# Nanobody swaps against a wheat replication protein A domain

The target is the Triticum replication protein A 70 kDa DNA-binding subunit B/D first OB fold domain-containing protein.

Target sequence: MNFHRVQMEHIYHNCWIIQARVMWKAHIKENGMGNLYLQCILLDRHGTKMEAIAYNSQAIRFNSVLETGRTYDFNRVGFNPTEMPDGHFWYLAMDFVTTLSSTTEVRCRCNK

Starting nanobody, numbered sequentially: EVQLVESGGGLVRAGGSLRLSCAASLRSSSLVIFVMGWFRQDPGKEREFVAAINLRRGKTSYPDSVKGRFTISKDNARNAVYLQMNNLKPEDTAVYYCAVVVYPPGNPEWYHYWGQGTQVTVSS

Modelled complex:
Amino acid sequence: MNFHRVQMEHIYHNCWIIQARVMWKAHIKENGMGNLYLQCILLDRHGTKMEAIAYNSQAIRFNSVLETGRTYDFNRVGFNPTEMPDGHFWYLAMDFVTTLSSTTEVRCRCNK
Amino acid sequence: EVQLVESGGGLVRAGGSLRLSCAASLRSSSLVIFVMGWFRQDPGKEREFVAAINLRRGKTSYPDSVKGRFTISKDNARNAVYLQMNNLKPEDTAVYYCAVVVYPPGNPEWYHYWGQGTQVTVSS
Repeated sequence: MNFHRVQMEHIYHNCWIIQARVMWKAHIKENGMGNLYLQCILLDRHGTKMEAIAYNSQAIRFNSVLETGRTYDFNRVGFNPTEMPDGHFWYLAMDFVTTLSSTTEVRCRCNK
Repeated sequence: EVQLVESGGGLVRAGGSLRLSCAASLRSSSLVIFVMGWFRQDPGKEREFVAAINLRRGKTSYPDSVKGRFTISKDNARNAVYLQMNNLKPEDTAVYYCAVVVYPPGNPEWYHYWGQGTQVTVSS
């Protein structure tokens, strides 16, 4: 899946595969509901940026796995609207965010 | 949890019209519906995307196969969407499923809920 092709039809599934470089990774933060979250900026192979988000135990897991500057294959990602009820701040002006869930798997391409 | 109630399916002649309805009931006030839409499925085939609408901004999406013939609309007060299907063709015969994307605040896993389906049959 290329970030520029993401549309509303793609948000109904969490089966998407992307290859992206981690351009920036925020420190884990806590929202007003007491949930931890991790925000990243990803750059796909076609030069399109999108933010990624992970919550709670997934924020901790992906914070330990993902390194800024590294390229990964992400398997089983979702996409969701950037419009969130908690007034969440996004660094990018995008219609969609990449969602990293408990079923999401990553593989570093650093050996290539 | 979300319950979806679909209605408006039936038998119609080619060239005719139908209007499908889908109403969502939320069991929790913390759940927010962001996107509602329709998929369809012929026996032995995979589900095909038909239409979606973002409930907050009203933005719509359609595949080329239905653009110009189908229109999705929303009623936010009722958590409902409608699919107006015009100029129906025999190829539009399928079970039509309402689908929703729900975001509970702070939950990293988005929930997808599907209706039971409503049959649309287009006779030549």

All structures and binding outcomes here are computed predictions, not measurements.

## Ala52 to Phe, Arg56 to Asn, Arg57 to Asn, Pro108 to Ile

Should these swaps in the binder's CDR2 and CDR3 loops be avoided?

Result: Yes, predicted binding drops sharply. In the starting design, Arg57 forms a salt bridge with target Glu83, and Pro108 rests against target Tyr55. Losing these may matter, but the mutant cannot be placed reliably on the target.

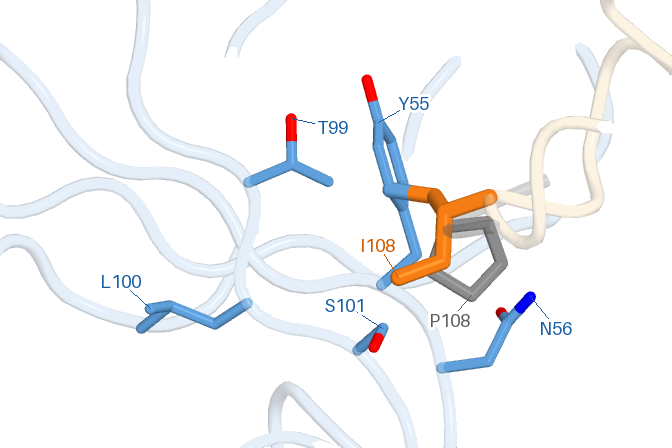
Pro108 to Ile near target Tyr55 and Asn56, with the old side chain gray, the new orange and target residues blue. The close-ups each come from a single predicted structure, whose polar contacts are dashed; the text follows the consensus of the predictions, so the two can differ.

## Val100 to Asn, Pro108 to Glu

Would this CDR3 pair likely compromise the binder's hold?

Result: Yes, the predicted hold weakens. Val100 originally grazes target Tyr12, while Pro108 meets target Tyr55. Polar replacements may suit these aromatic neighbours poorly, though no dependable pose confirms it.

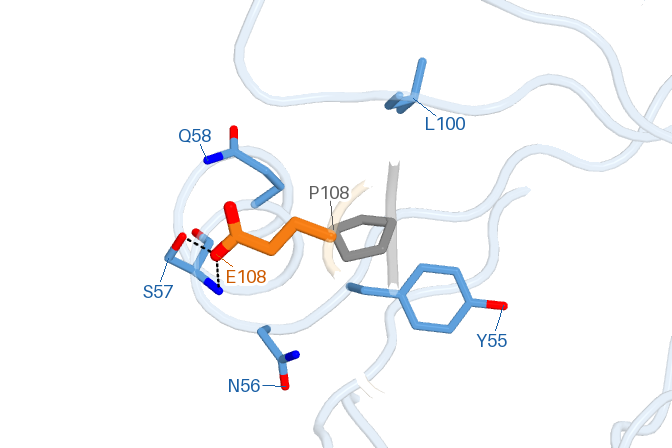
Pro108 to Glu near target Tyr55, Asn56 and Gln58.

## Met36 to Leu, Asn54 to Asp, Val101 to Thr, Pro108 to Arg

Can you tell whether these swaps across the binding loops damage the interface?

Result: Yes, binding is expected to suffer. Asn54 hydrogen-bonds to target Glu83, which aspartate could repel, and threonine adds polarity where Val101 meets target Ile11 and Tyr12. The mutant's own contacts are uncertain.

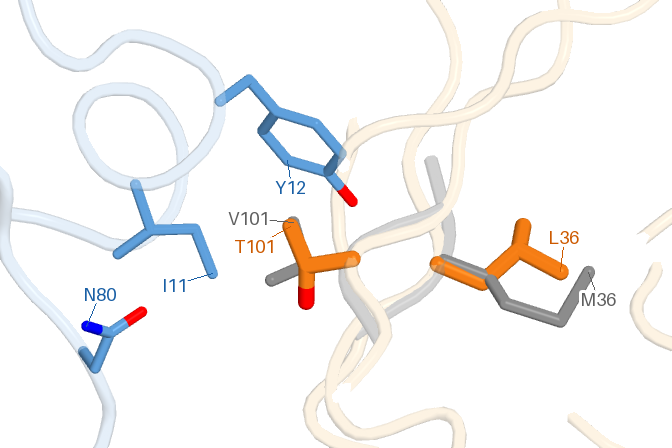
Val101 to Thr and Met36 to Leu near target Ile11 and Tyr12.

## Val101 to Gln, Tyr103 to Trp, Pro108 to His, Trp110 to Thr

Should this reworking of CDR3 be avoided?

Result: Yes, computed binding falls steeply. The original side chains cover a largely hydrophobic target surface, including Ile11, Tyr12, Tyr55 and Met84. Changing their size and polarity together may spoil the fit, but no credible pose emerges.

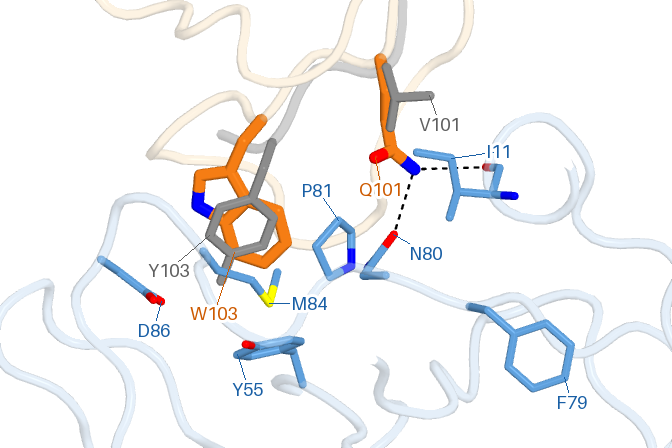
Tyr103 to Trp and Val101 to Gln near target Ile11, Pro81 and Met84.

## Asn54 to His, Asn107 to Pro

Would these CDR2 and CDR3 swaps loosen the binder's grip?

Result: Yes, the predicted grip is far weaker. Beforehand, Asn54 bonds to target Glu83 and Asn107 brushes target Tyr55. With the mutant's placement unresolved, contacts cannot explain the loss.

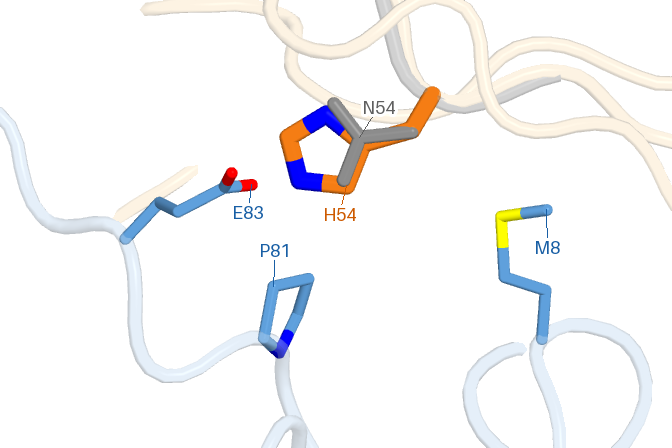
Asn54 to His, laid onto the earlier pose, near target Met8, Pro81 and Glu83.

## Asn54 to Pro, His112 to Leu

Does this pair damage the interface?

Result: Yes, modelled binding suffers. Neither new side chain can reproduce the hydrogen bonds from Asn54 to target Glu83 and from CDR3's His112 to the target Ile11 backbone. That is a plausible cause, although the new pose is unreliable.

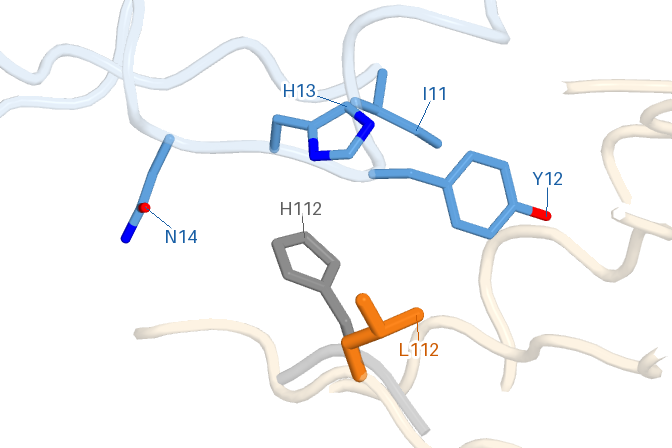
His112 to Leu near target Ile11, Tyr12 and His13.

## Gly106 to Asp, Trp110 to Ile

Should these CDR3 swaps be avoided?

Result: Not necessarily; they are predicted to be about neutral. Position 106 loses its backbone hydrogen bond to target Asn56, and Ile110 keeps target Asn80 but leaves Thr99. The lost contacts seem dispensable here. The starting design remains the current lead.

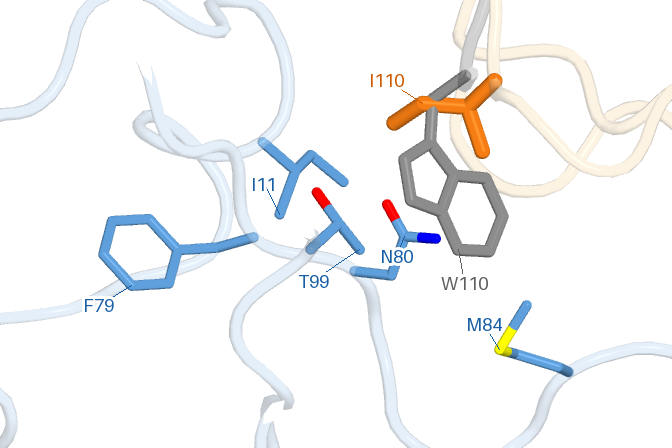
Trp110 to Ile near target Asn80, Met84 and Thr99.

## Phe34 to Leu, Asn54 to His, Arg56 to Lys, His112 to Lys

Would these swaps likely compromise the hold?

Result: Unlikely; the predicted hold tightens, and this mutant becomes the current lead. Lys56 forms a salt bridge with target Glu83, which arginine only skimmed. Lys112 keeps histidine's contacts and adds a hydrogen bond to target Asn80, perhaps through its longer reach.

In CDR1, Leu34 trades target Met84 and Pro85 for Pro81, while His54 bonds to the target Thr82 backbone. The unchanged Trp110 gains target Ile53, Trp90 and Val97. No single swap can take the credit.

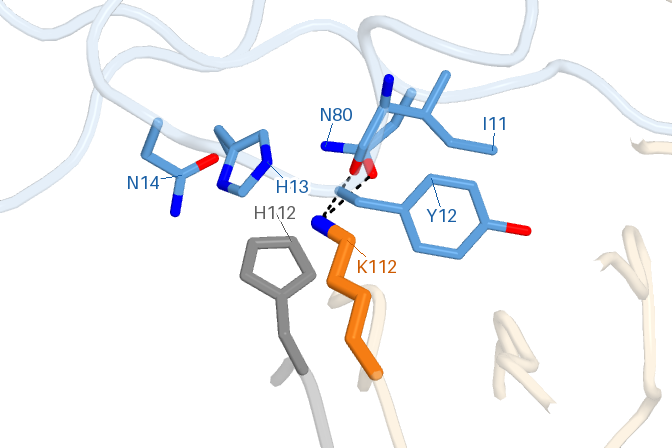
His112 to Lys near target Ile11, Tyr12 and Asn80.

## Arg57 to Tyr, Thr60 to Lys, Pro108 to Met, Lys112 to Val

Can you tell whether this set harms the interface?

Result: Yes, predicted binding falls below the current lead's. Tyr57 lacks arginine's salt bridge to target Asp95, and Val112 loses the hydrogen bonds to target Ile11 and Asn80. The pose shifts and Trp110 sheds its recently gained packing, suggesting that these polar links help position the binder.

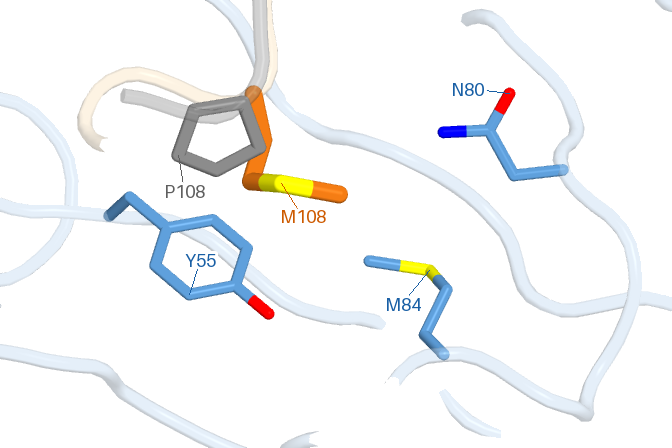
Pro108 to Met near target Tyr55, with the old binder laid onto the new pose.

## Ser29 to Pro, Tyr111 to Leu

Should these CDR1 and CDR3 swaps be avoided?

Result: No, they boost predicted binding, and both carry forward. Neither position contacts the target consistently, before or after, but binder Val32 and Tyr103 regain target Pro85. The effect may be indirect, through loop shape.

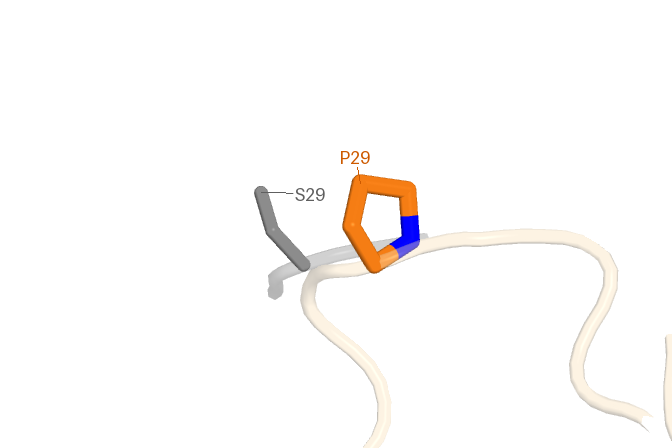
Ser29 to Pro, with no target residue close enough to draw.

## Ala52 to Asp, Val101 to Thr

Would this pair weaken the hold?

Result: Yes, the modelled hold weakens greatly. In the current lead, Ala52 touches target Met8, and Val101 sits against target Ile11, Tyr12 and Pro81. Burying a charge and a hydroxyl there is probably costly, though the mutant yields no trustworthy pose.

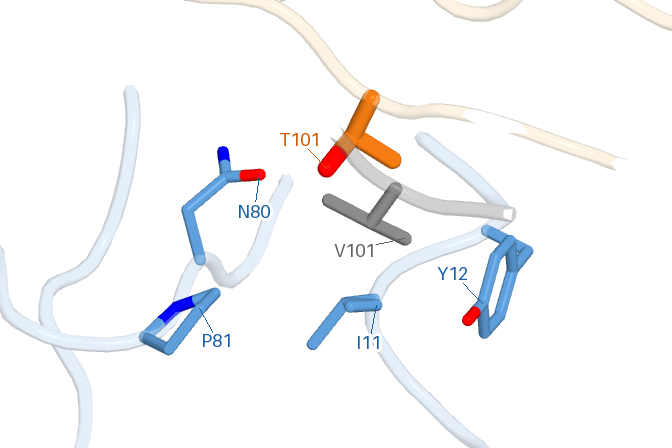
Val101 to Thr near target Ile11, Tyr12 and Pro81.

## Gly37 to Val, Arg57 to His

Do these CDR1 and CDR2 swaps damage the interface?

Result: Yes, binding is expected to suffer badly. Val37 packs more fully against target Tyr12, but His57 loses arginine's salt bridges to target Glu83 and Asp95. Shorter and mostly uncharged, histidine probably serves this acidic patch poorly.

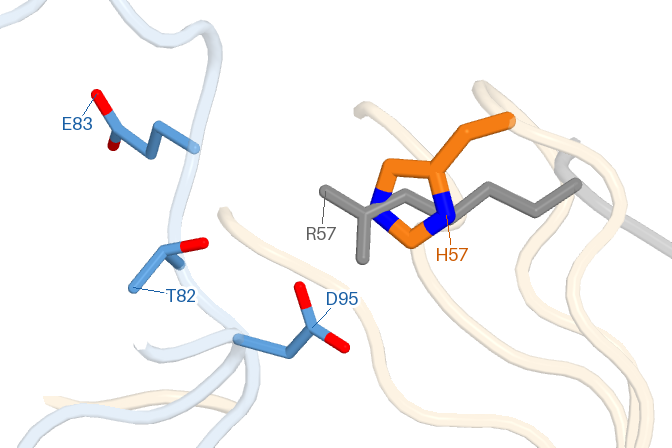
Arg57 to His near target Thr82, Glu83 and Asp95.

## Pro104 to Asp, Asn107 to Pro

Should this CDR3 pair be avoided?

Result: No, computed binding improves, and both swaps join the current lead. Asp104 makes no lasting contact, and Pro107 only grazes target Asn35 and Asn56. Elsewhere, Lys56 regains its salt bridge to target Glu83 as His54 loses its hydrogen bond there, and Trp110 trades packing against target Pro81 and Trp90 for Tyr55.

Relocating a proline may reshape the loop. His54 and Pro107 fared badly together in the starting design, so context appears to matter.

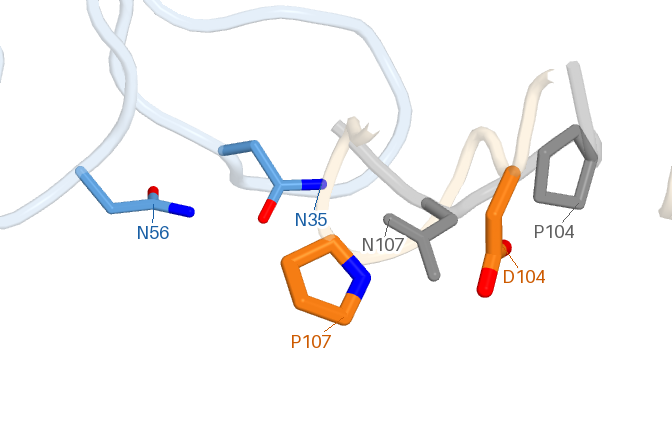
Asn107 to Pro and Pro104 to Asp, with target Asn35 and Asn56.

## His54 to Lys, Trp110 to Val

Would these swaps compromise the binder's grip?

Result: Yes, the predicted loss is large. Lys54 gains a salt bridge to target Glu83, but Lys56 loses its own. Trp110 spans target Ile53, Tyr55, Asn80, Met84, Val97 and Thr99, whereas valine reaches only Asn80. Isoleucine may have been tolerated earlier because tryptophan then covered much less.

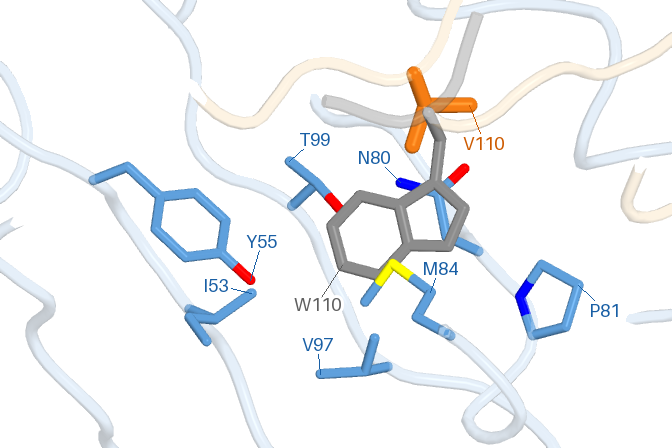
Trp110 to Val near target Ile53, Tyr55, Asn80 and Val97.

## Val32 to Trp, Ala99 to Ser, Pro108 to Asn, Trp110 to Tyr

Can you tell whether this combination hurts the interface?

Result: Yes, modelled binding suffers severely. Tyr110 preserves a hydrogen bond to the target Pro81 backbone but loses most of tryptophan's packing. Trp32 leaves target Pro85 for Glu83, and Asn108 loses target Asn35, so the cause may be shared.

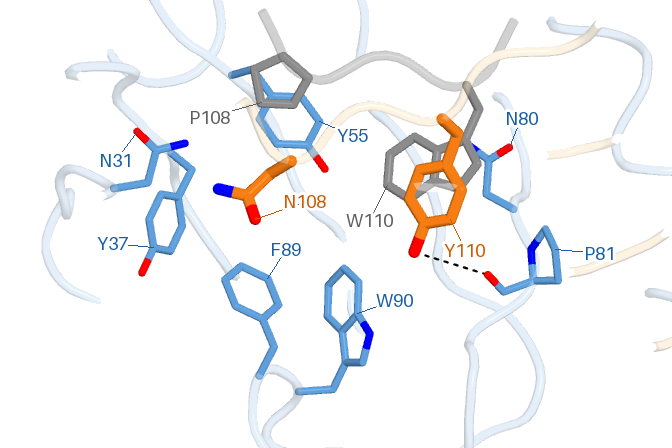
Trp110 to Tyr and Pro108 to Asn near target Tyr55, Asn80 and Pro81.

## Ser61 to Ile, Pro105 to Gly

Should these CDR2 and CDR3 swaps be avoided?

Result: Yes, predicted binding drops sharply. Ile61 keeps target Met8 and adds Gln7, but binder Lys59 loses its salt bridge to target Asp95. Gly105 gives up proline's light contact with target Met33 and Asn35 and may make CDR3 too flexible.

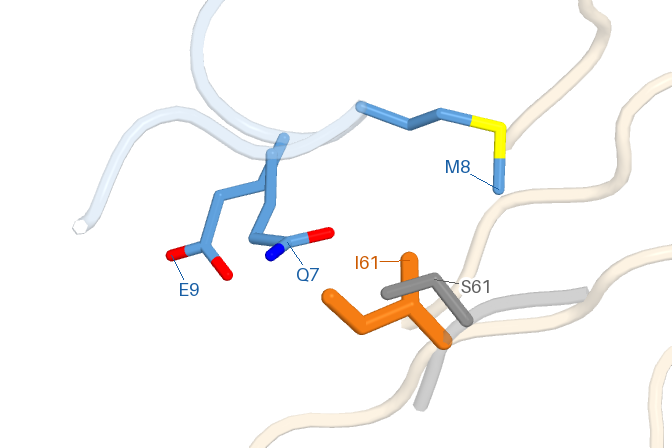
Ser61 to Ile near target Gln7, Met8 and Glu9.

## The final design and what this target wants

The best design is the mutant that adds Pro104 to Asp and Asn107 to Pro. It also carries Pro29, Leu34, His54, Lys56, Leu111 and Lys112. Its interface is confidently modelled, and its predicted binding is far better than the starting design's.

Final sequence: EVQLVESGGGLVRAGGSLRLSCAASLRSPSLVILVMGWFRQDPGKEREFVAAIHLKRGKTSYPDSVKGRFTISKDNARNAVYLQMNNLKPEDTAVYYCAVVVYDPGPPEWLKYWGQGTQVTVSS

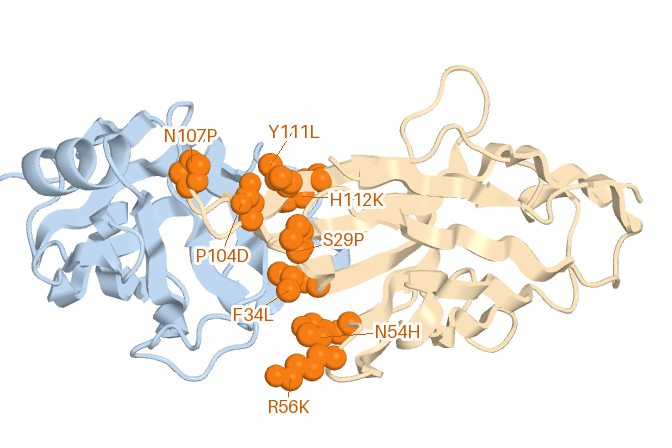
The final complex, with the target pale blue, the binder pale orange and changed side chains as orange spheres.

Because every mutant combines swaps, preferences at single positions are inferences. The predictions favor positive side chains at binder positions 56, 57 and 59, facing target Glu83 and Asp95. They favor compact nonpolar residues (Val35, Ala52, Ala99 and Val101) against target Met8, Ile11 and Tyr12. In CDR3, they favor Trp110 across the patch around target Ile53 and Val97, Pro108 against target Tyr55, and Lys112 hydrogen-bonding to target Ile11 and Asn80.

They disfavor combinations that remove Arg57, put polar groups at binder position 101, make position 112 purely hydrophobic, or shrink Trp110 once it is broadly packed.